Researcher: The target is a bacterial protein containing a thiol:disulfide interchange protein DsbD N-terminal domain, and the binder is a 77-residue minibinder.

Target: MKLLTFLFLILSADAQTAASPQGYVTIGTVQAVTLKQGQSADAVIPASVLKGHHIQANPATLPNLIATELTVEPLEGLVVGKMTYPKSKPWKLKTASKVIQTYEGNVVLKVNLASNNLKPGNYQLKGSLRYQACDEKNCFFPTSAPVVIPITVVK

Starting design: MSEEELMRKKLEEIMRRNWGNYKVKKISEEEADEILKEYDKPPSEYMRTGSLIRNLDDEGKIFLVFYDGNFFLAEKV

Modelled complex:
């Protein structure tokens, strides 16, 4: 005898995030970036894509695919420079005819940072990695992983 | 608002945030399988729990979506 219980999840505008994105990407340890006035430095952001999954490259191969994109929140006095995305690999879904460029496994993203008169001290730069993952057969809705970049500003 | 219409509106908003404006229609699994055959795609049994999207074309004009236990066809407005 089956007891069928309708569990209707009434969620906010980001309903897919409430399904607990066990995430297809885990952000690794981000080492603190030391910034000296007049210098720039790269933040190095390790990311691990869940085994058996791929996320779209930046730029994405097709218009219907959502590129992996790192963004950071503004911080007054911080200059955000070039974003460097990893080298992509070709891959093809079993459900598709075209090869697409993706990231898989362990990869590194970089963002260039510089101080424009930030006072010496420690900061936590908040960011987000937006991505669209696929397994061998299906793609999922785009989602995001939070990123925190520690910054140490020295004289 | 019916449960079905609430789901449809939520999916329209998800599509709008990611790809643009779409007309979303709930369809049966049988209809989904007919569409998949027309687009030379594997059958609906490969779409399972969670929220899945299957691109039917390369430009995002039409998607087959499995969302909240139901199939939907999303066509770009």
């Amino acid at each position: 005898m089956k007891l069928l219980t309708f569990l209707f999840l009434i969620l906010s505008a980001d309903a897919q995030t409430a399904a607990s994105p066990q995430g297809y990407v885990t952000i690794g340890t981000v080492q603190a970036v030391t910034l000296k006035q007049g210098q720039s430095a790269d933040a190095v952001i390790p990311a691990s894509v869940l085994k058996g999954h791929h996320i779209q490259a930046n730029p994405a191969t097709l218009p219907n695919l959502i590129a992996t994109e790192l963004t950071v929140e503004p911080l007054e006095g911080l200059v955000v420079g070039k974003m460097t995305y990893p080298k992509s690999k070709p891959w093809k879904l079993k459900t598709a005819s075209k090869v697409i460029q993706t990231y898989e496994g362990n990869v590194v993203l970089k963002v260039n940072l510089a101080s424009n008169n930030l006072k010496p001290g420690n900061y936590q730069l908040k960011g987000s990695l937006r991505y669209q993952a696929c397994d061998e057969k299906n793609c999922f809705f785009p989602t995001s992983a939070p990123v925190v970049i520690p910054i140490t500003v020295v004289k | 608002m019916s449960e079905e219409e609430l789901m449809r509106k939520k999916l329209e908003e998800i599509m709008r945030r990611n790809w643009g404006n779409y007309k979303v229609k709930k369809i049966s699994e049988e209809e989904a399988d007919e569409i998949l055959k027309e687009y030379d795609k594997p059958p609906s049994e490969y779409m399972r729990t969670g929220s899945l999207i299957r691109n039917l074309d390369d430009e995002g004009k039409i998607f087959l979506v499995f969302y909240d236990g139901n199939f939907f066809l999303a066509e770009k407005v």

How does the design sit?

Modeller: Binder residues L11, I14, S51, I53, V65 and Y67 gather around target F141, and binder I53 pairs backbone to backbone with target C139. The binder's first helix also reaches target N64, R130 and P142, while a binder loop meets target T95. All structures and changes in binding here are predictions, not measurements.

Researcher: Each step builds on the baseline, the best design so far. What about L6K with R17Y, in the first helix?

Modeller: L6 has no steady target contact, and R17 only grazes target R130. The pair is predicted to weaken binding greatly, leaving no reliable pose. Such sparse contacts don't explain why.

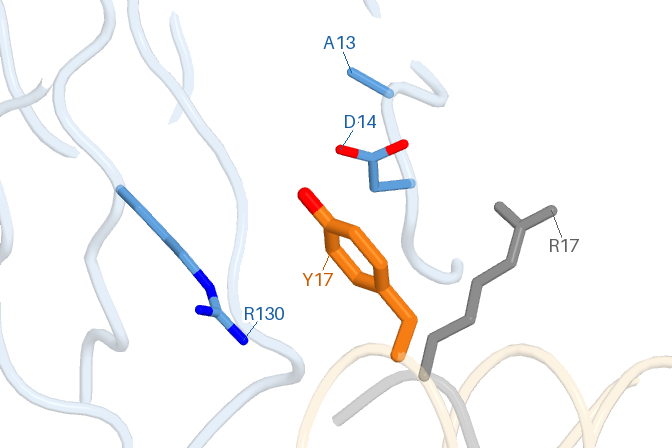
R17Y near target A13, D14 and R130, with the old side chain gray, the new one orange and target residues blue. The close-ups each come from a single predicted structure, whose polar contacts are dashed; the text counts only contacts that most of the models share.

Researcher: And L52Y, in the second strand?

Modeller: L52 rests against target N138 and F140. The variant is expected to be a weaker binder. Tyrosine touches both, but the pose shifts and binder I53 stops packing on target C139, suggesting the larger ring fits awkwardly.

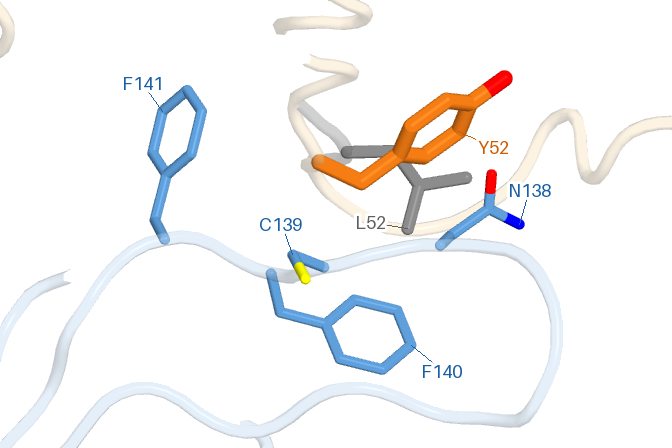
L52Y beside target N138, C139, F140 and F141.

Researcher: What does E13P do?

Modeller: E13, in the first helix, makes no lasting target contact. Proline is predicted to be strongly deleterious, and no dependable pose emerges. Lacking a backbone hydrogen-bond donor, it probably disrupts the helix.

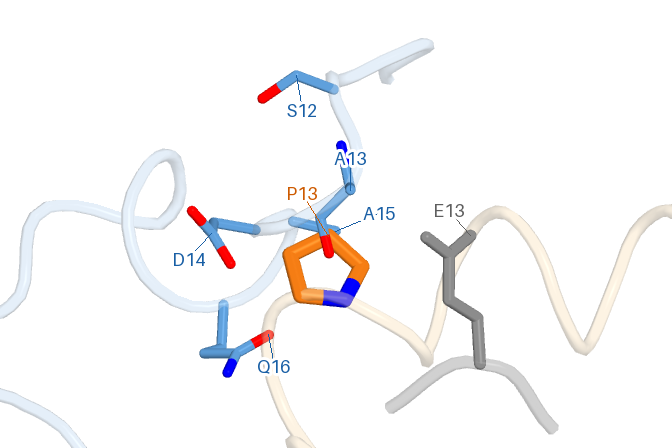
E13P overlaid on the baseline pose, near target residues S12 to Q16.

Researcher: How about N18L, further along that helix?

Modeller: N18 hydrogen-bonds to target R130 and lies against target P142. Predicted binding weakens sharply, with no clear placement. Leucine's side chain cannot form that bond, a plausible cause.

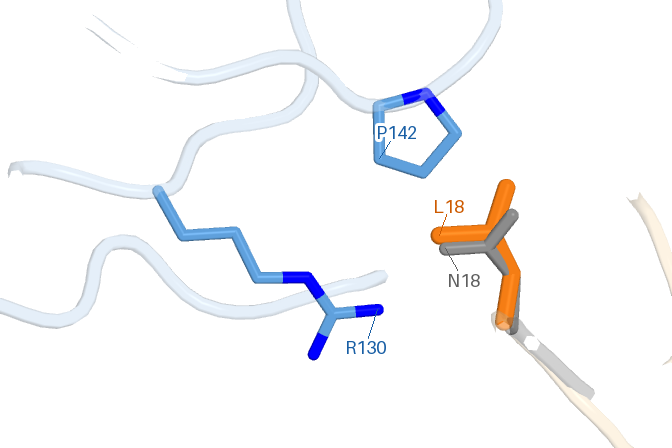
N18L overlaid on the baseline pose, beside target R130 and P142.

Researcher: What happens with S51Y?

Modeller: This loop serine sits against target F141. Tyrosine is expected to give a much weaker binder. The pose becomes uncertain, perhaps because there is little room for a larger side chain.

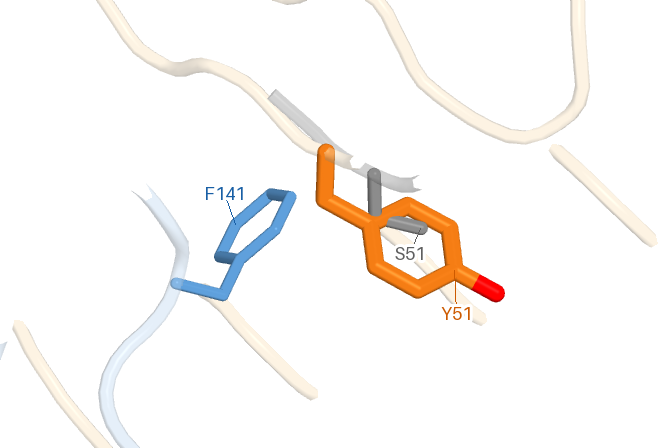
S51Y beside target F141.

Researcher: And E59K with G60L?

Modeller: Both loop residues brush target N64, and E59 also grazes target P63. Together the changes are predicted to be highly deleterious, without a trustworthy pose. The loop may need glycine's flexibility, though the charge reversal could also matter.

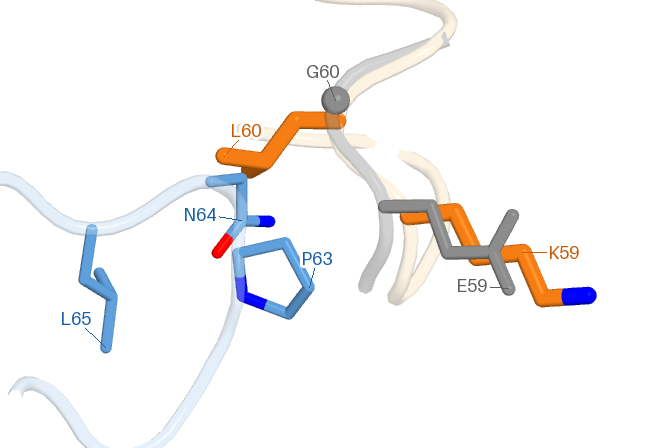
E59K and G60L overlaid on the baseline pose, near target P63, N64 and L65.

Researcher: What about K41H?

Modeller: K41, in a loop, hydrogen-bonds to the backbone of target T95. Histidine is predicted to weaken binding greatly, and the binder cannot be placed reliably. The shorter, stiffer side chain may not reach that backbone.

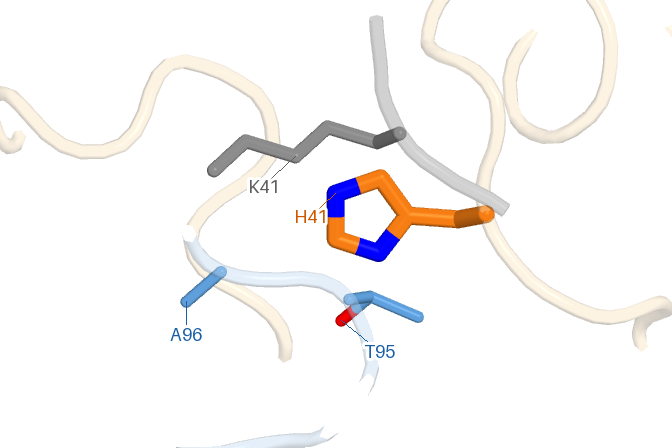
K41H near target T95 and A96.

Researcher: And Y67H, in the third strand?

Modeller: Y67 leans on target F141. A weaker binder is expected. Histidine keeps the contact, but its smaller, more polar ring probably complements phenylalanine less well.

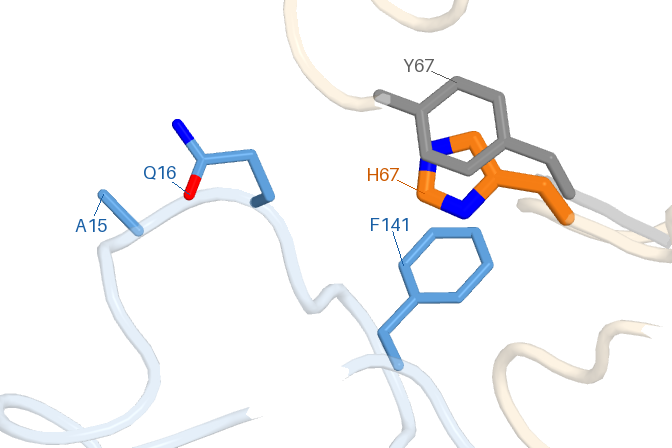
Y67H near target A15, Q16 and F141.

Researcher: What comes of K41Q with F63M?

Modeller: K41 bonds to the backbone of target T95, while F63, in the third strand, touches target N64. The pair is predicted to strengthen binding greatly and becomes the baseline. Q41 keeps the bond and also packs against T95, and M63 still touches N64. Target F141 gains packing from binder W19 and a backbone hydrogen bond with binder S51, although binder D57 and D58 lose contacts. The binder may sit more snugly, but this step cannot apportion the credit.

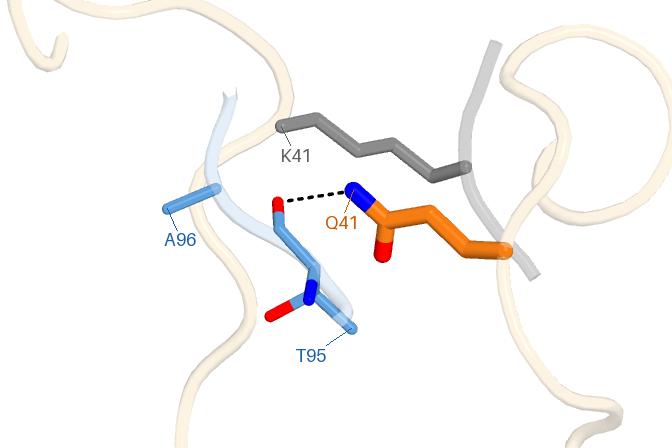
K41Q near target T95 and A96.

Researcher: What about F66Y?

Modeller: F66, in the third strand, only skims target F141. The change is predicted to be beneficial and is carried forward. Tyrosine's contact is equally faint, so the contacts don't explain the gain.

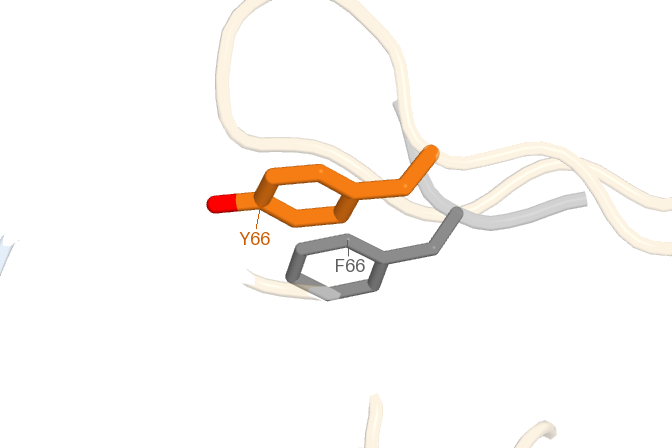
F66Y, with no target residue close enough to draw.

Researcher: And N55D together with Y66F?

Modeller: N55, in the second strand, hydrogen-bonds to target N64, and Y66 grazes target F141. This variant is expected to be a weaker binder. D55 keeps the bond and F66 the faint contact, but binder M63 leaves N64. Undoing F66Y could account for the decline, so aspartate's own effect is unclear.

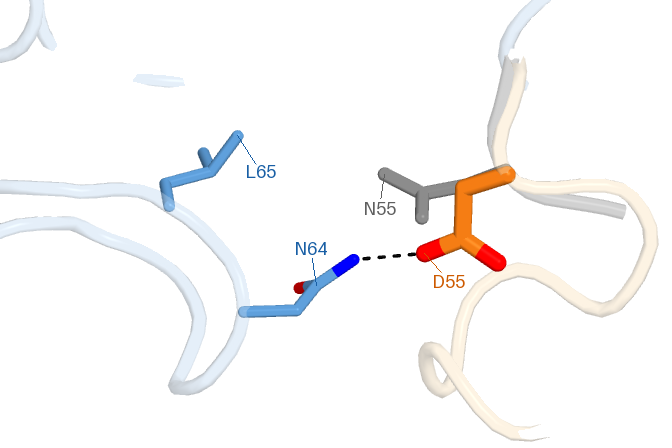
N55D beside target N64 and L65.

Researcher: How does M63R fare?

Modeller: M63 rests on target N64. Arginine is predicted to be strongly deleterious, with no convincing pose. Both phenylalanine and methionine pack here, so the site may prefer a nonpolar side chain.

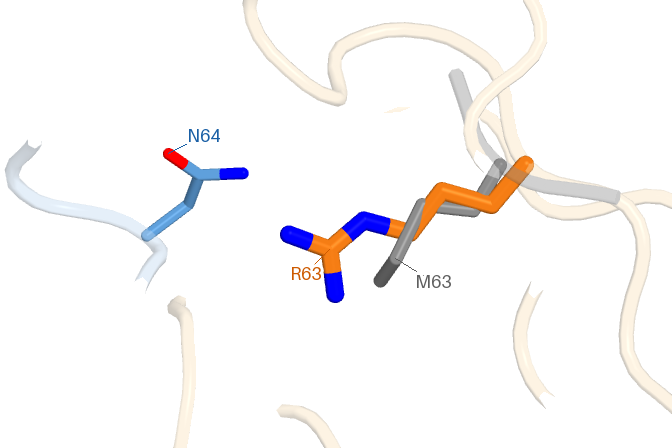
M63R beside target N64.

Researcher: What about L52R with Y66W?

Modeller: L52 meets target N138 and F140, and Y66 brushes target F141. The combination is predicted to weaken binding. R52 keeps both partners, but W66 has no steady contact, and F141 loses binder W19's packing and binder S51's backbone bond. Either larger side chain might disturb the fit.

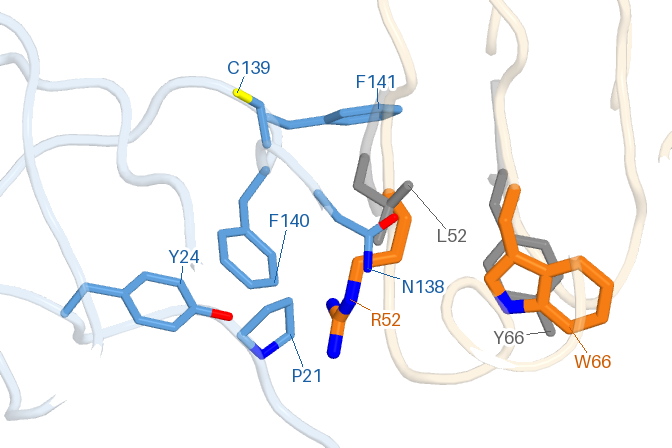
L52R and Y66W, with target residues including N138, F140 and F141.

Researcher: And L11N with Q41H?

Modeller: L11, in the first helix, lies against target F141, and Q41 against target T95. A much weaker binder is expected, with no reliable pose. Histidine already fared poorly at position 41, and asparagine may be too polar for F141, but their effects aren't separated here.

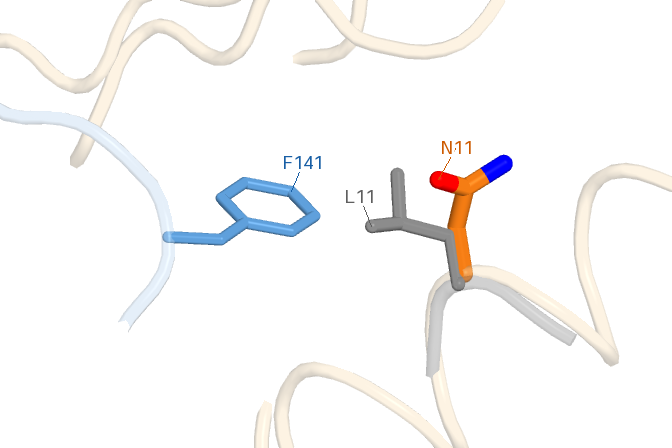
L11N overlaid on the baseline pose, beside target F141.

Researcher: What does Y46T do?

Modeller: Loop residue Y46 touches target K137, and its backbone hydrogen-bonds to target N138. Threonine is predicted to strengthen binding and joins the baseline. Both contacts persist, while target T95 regains its backbone bond with binder Q41 and gains packing from binder R54. The smaller side chain may let the loop settle closer.

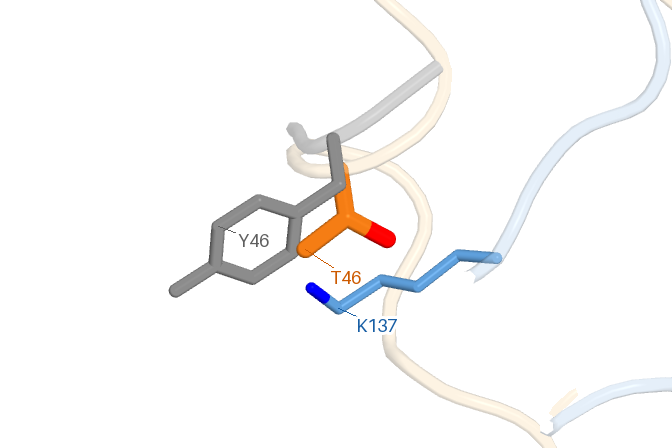
Y46T beside target K137.

Researcher: How about R54E, in the second strand?

Modeller: R54 lies against target T95 and hydrogen-bonds to target N138. The change is predicted to be highly deleterious. Glutamate makes no steady contact, and binder Q41 loses T95, although binder D58 gains a salt bridge to target K98. Arginine's reach and hydrogen-bond donors probably help hold this region together.

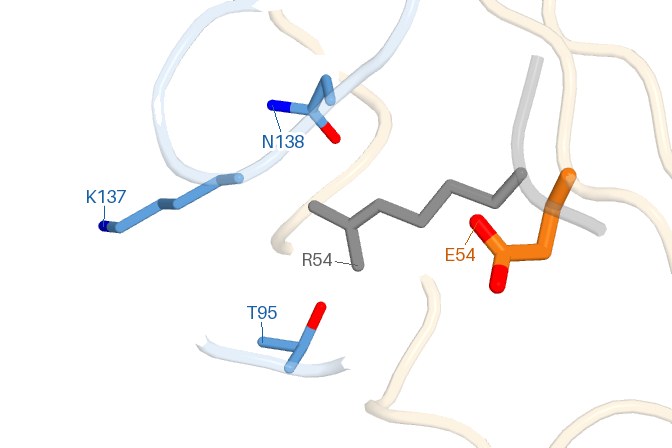
R54E near target T95, K137 and N138.

Researcher: And L11Q?

Modeller: L11 is part of the cluster around target F141. Glutamine is predicted to weaken binding. It loses that contact, and although binder M15 now meets F141, binder Q41 and P42 leave target T95. A nonpolar side chain probably suits the aromatic ring better.

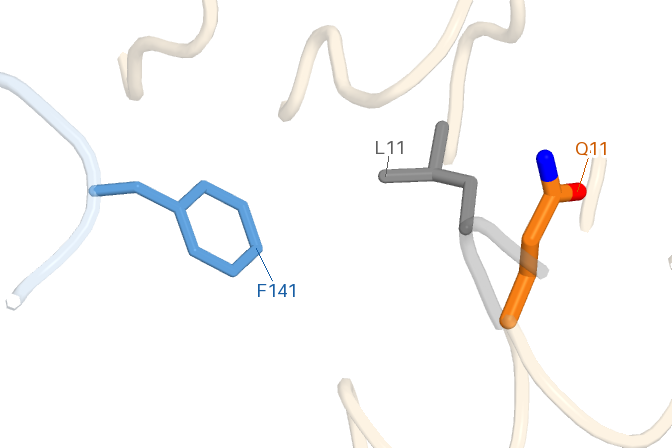
L11Q near target F141.

Researcher: What happens with S51T and R54Q?

Modeller: S51 touches target F141 and pairs with its backbone, while R54 contacts target T95 and N138. The variant is expected to be a far weaker binder, with no dependable placement. Threonine's branch may crowd F141, or glutamine may lack arginine's reach.

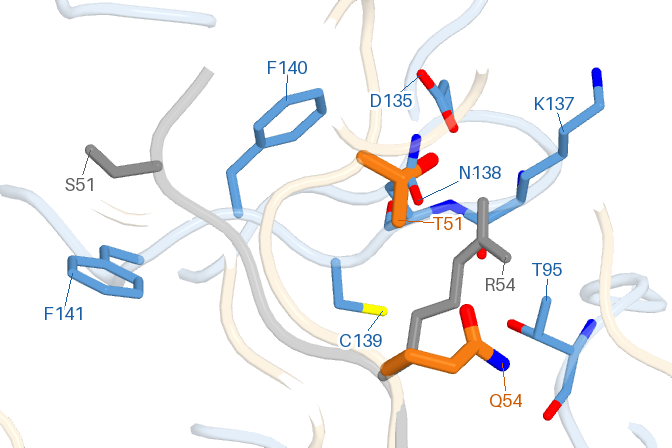
S51T and R54Q overlaid on the baseline pose, with target residues including T95, N138 and F141.

Researcher: And Q41K?

Modeller: Q41 packs against target T95 and bonds to its backbone. Restoring lysine is predicted to weaken binding greatly. K41 has no steady contact, the pose shifts, and binder P42 leaves target T95 and K137, though binder D40 gains a salt bridge to K137. This isolates glutamine's value in this background, where its neutral amide seems to fit T95 better.

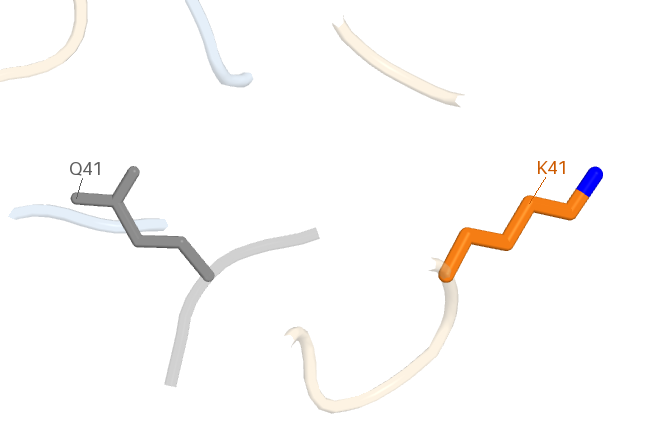
Q41K, with the old binder overlaid on the new pose and no target residue close enough to draw.

Researcher: Which design is best overall?

Modeller: The one carrying K41Q, Y46T, F63M and F66Y. It is expected to be a much stronger binder than the start, and its interface is confidently predicted.

Final design: MSEEELMRKKLEEIMRRNWGNYKVKKISEEEADEILKEYDQPPSETMRTGSLIRNLDDEGKIMLVYYDGNFFLAEKV

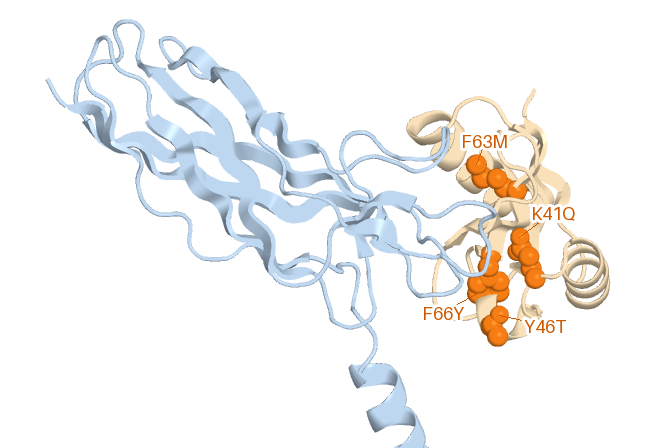
The final complex, with the target pale blue, the binder pale orange and side chains that differ from the start as orange spheres.

Researcher: What does this target want from a binder?

Modeller: The predictions favor a largely nonpolar pocket for target F141, built from binder L11, I14, W19, I53, V65 and Y67. Beside it, binder S51 and I53 pair with the backbone of target F141 and C139, with a small serine preferred at 51 and leucine at 52.

Around that core, they favor particular polar side chains on the binder: asparagine at 18 for target R130, glutamine at 41 for target T95 and arginine at 54 for target N138. Threonine is preferred to tyrosine at 46, a nonpolar residue at 63 suits target N64, and tyrosine is favored at 66 despite little contact.

They argue against proline in the binder's first helix, more polar replacements at 11 and 67, extra bulk at 51 and 52, histidine or lysine at 41, glutamate at 54 and arginine at 63.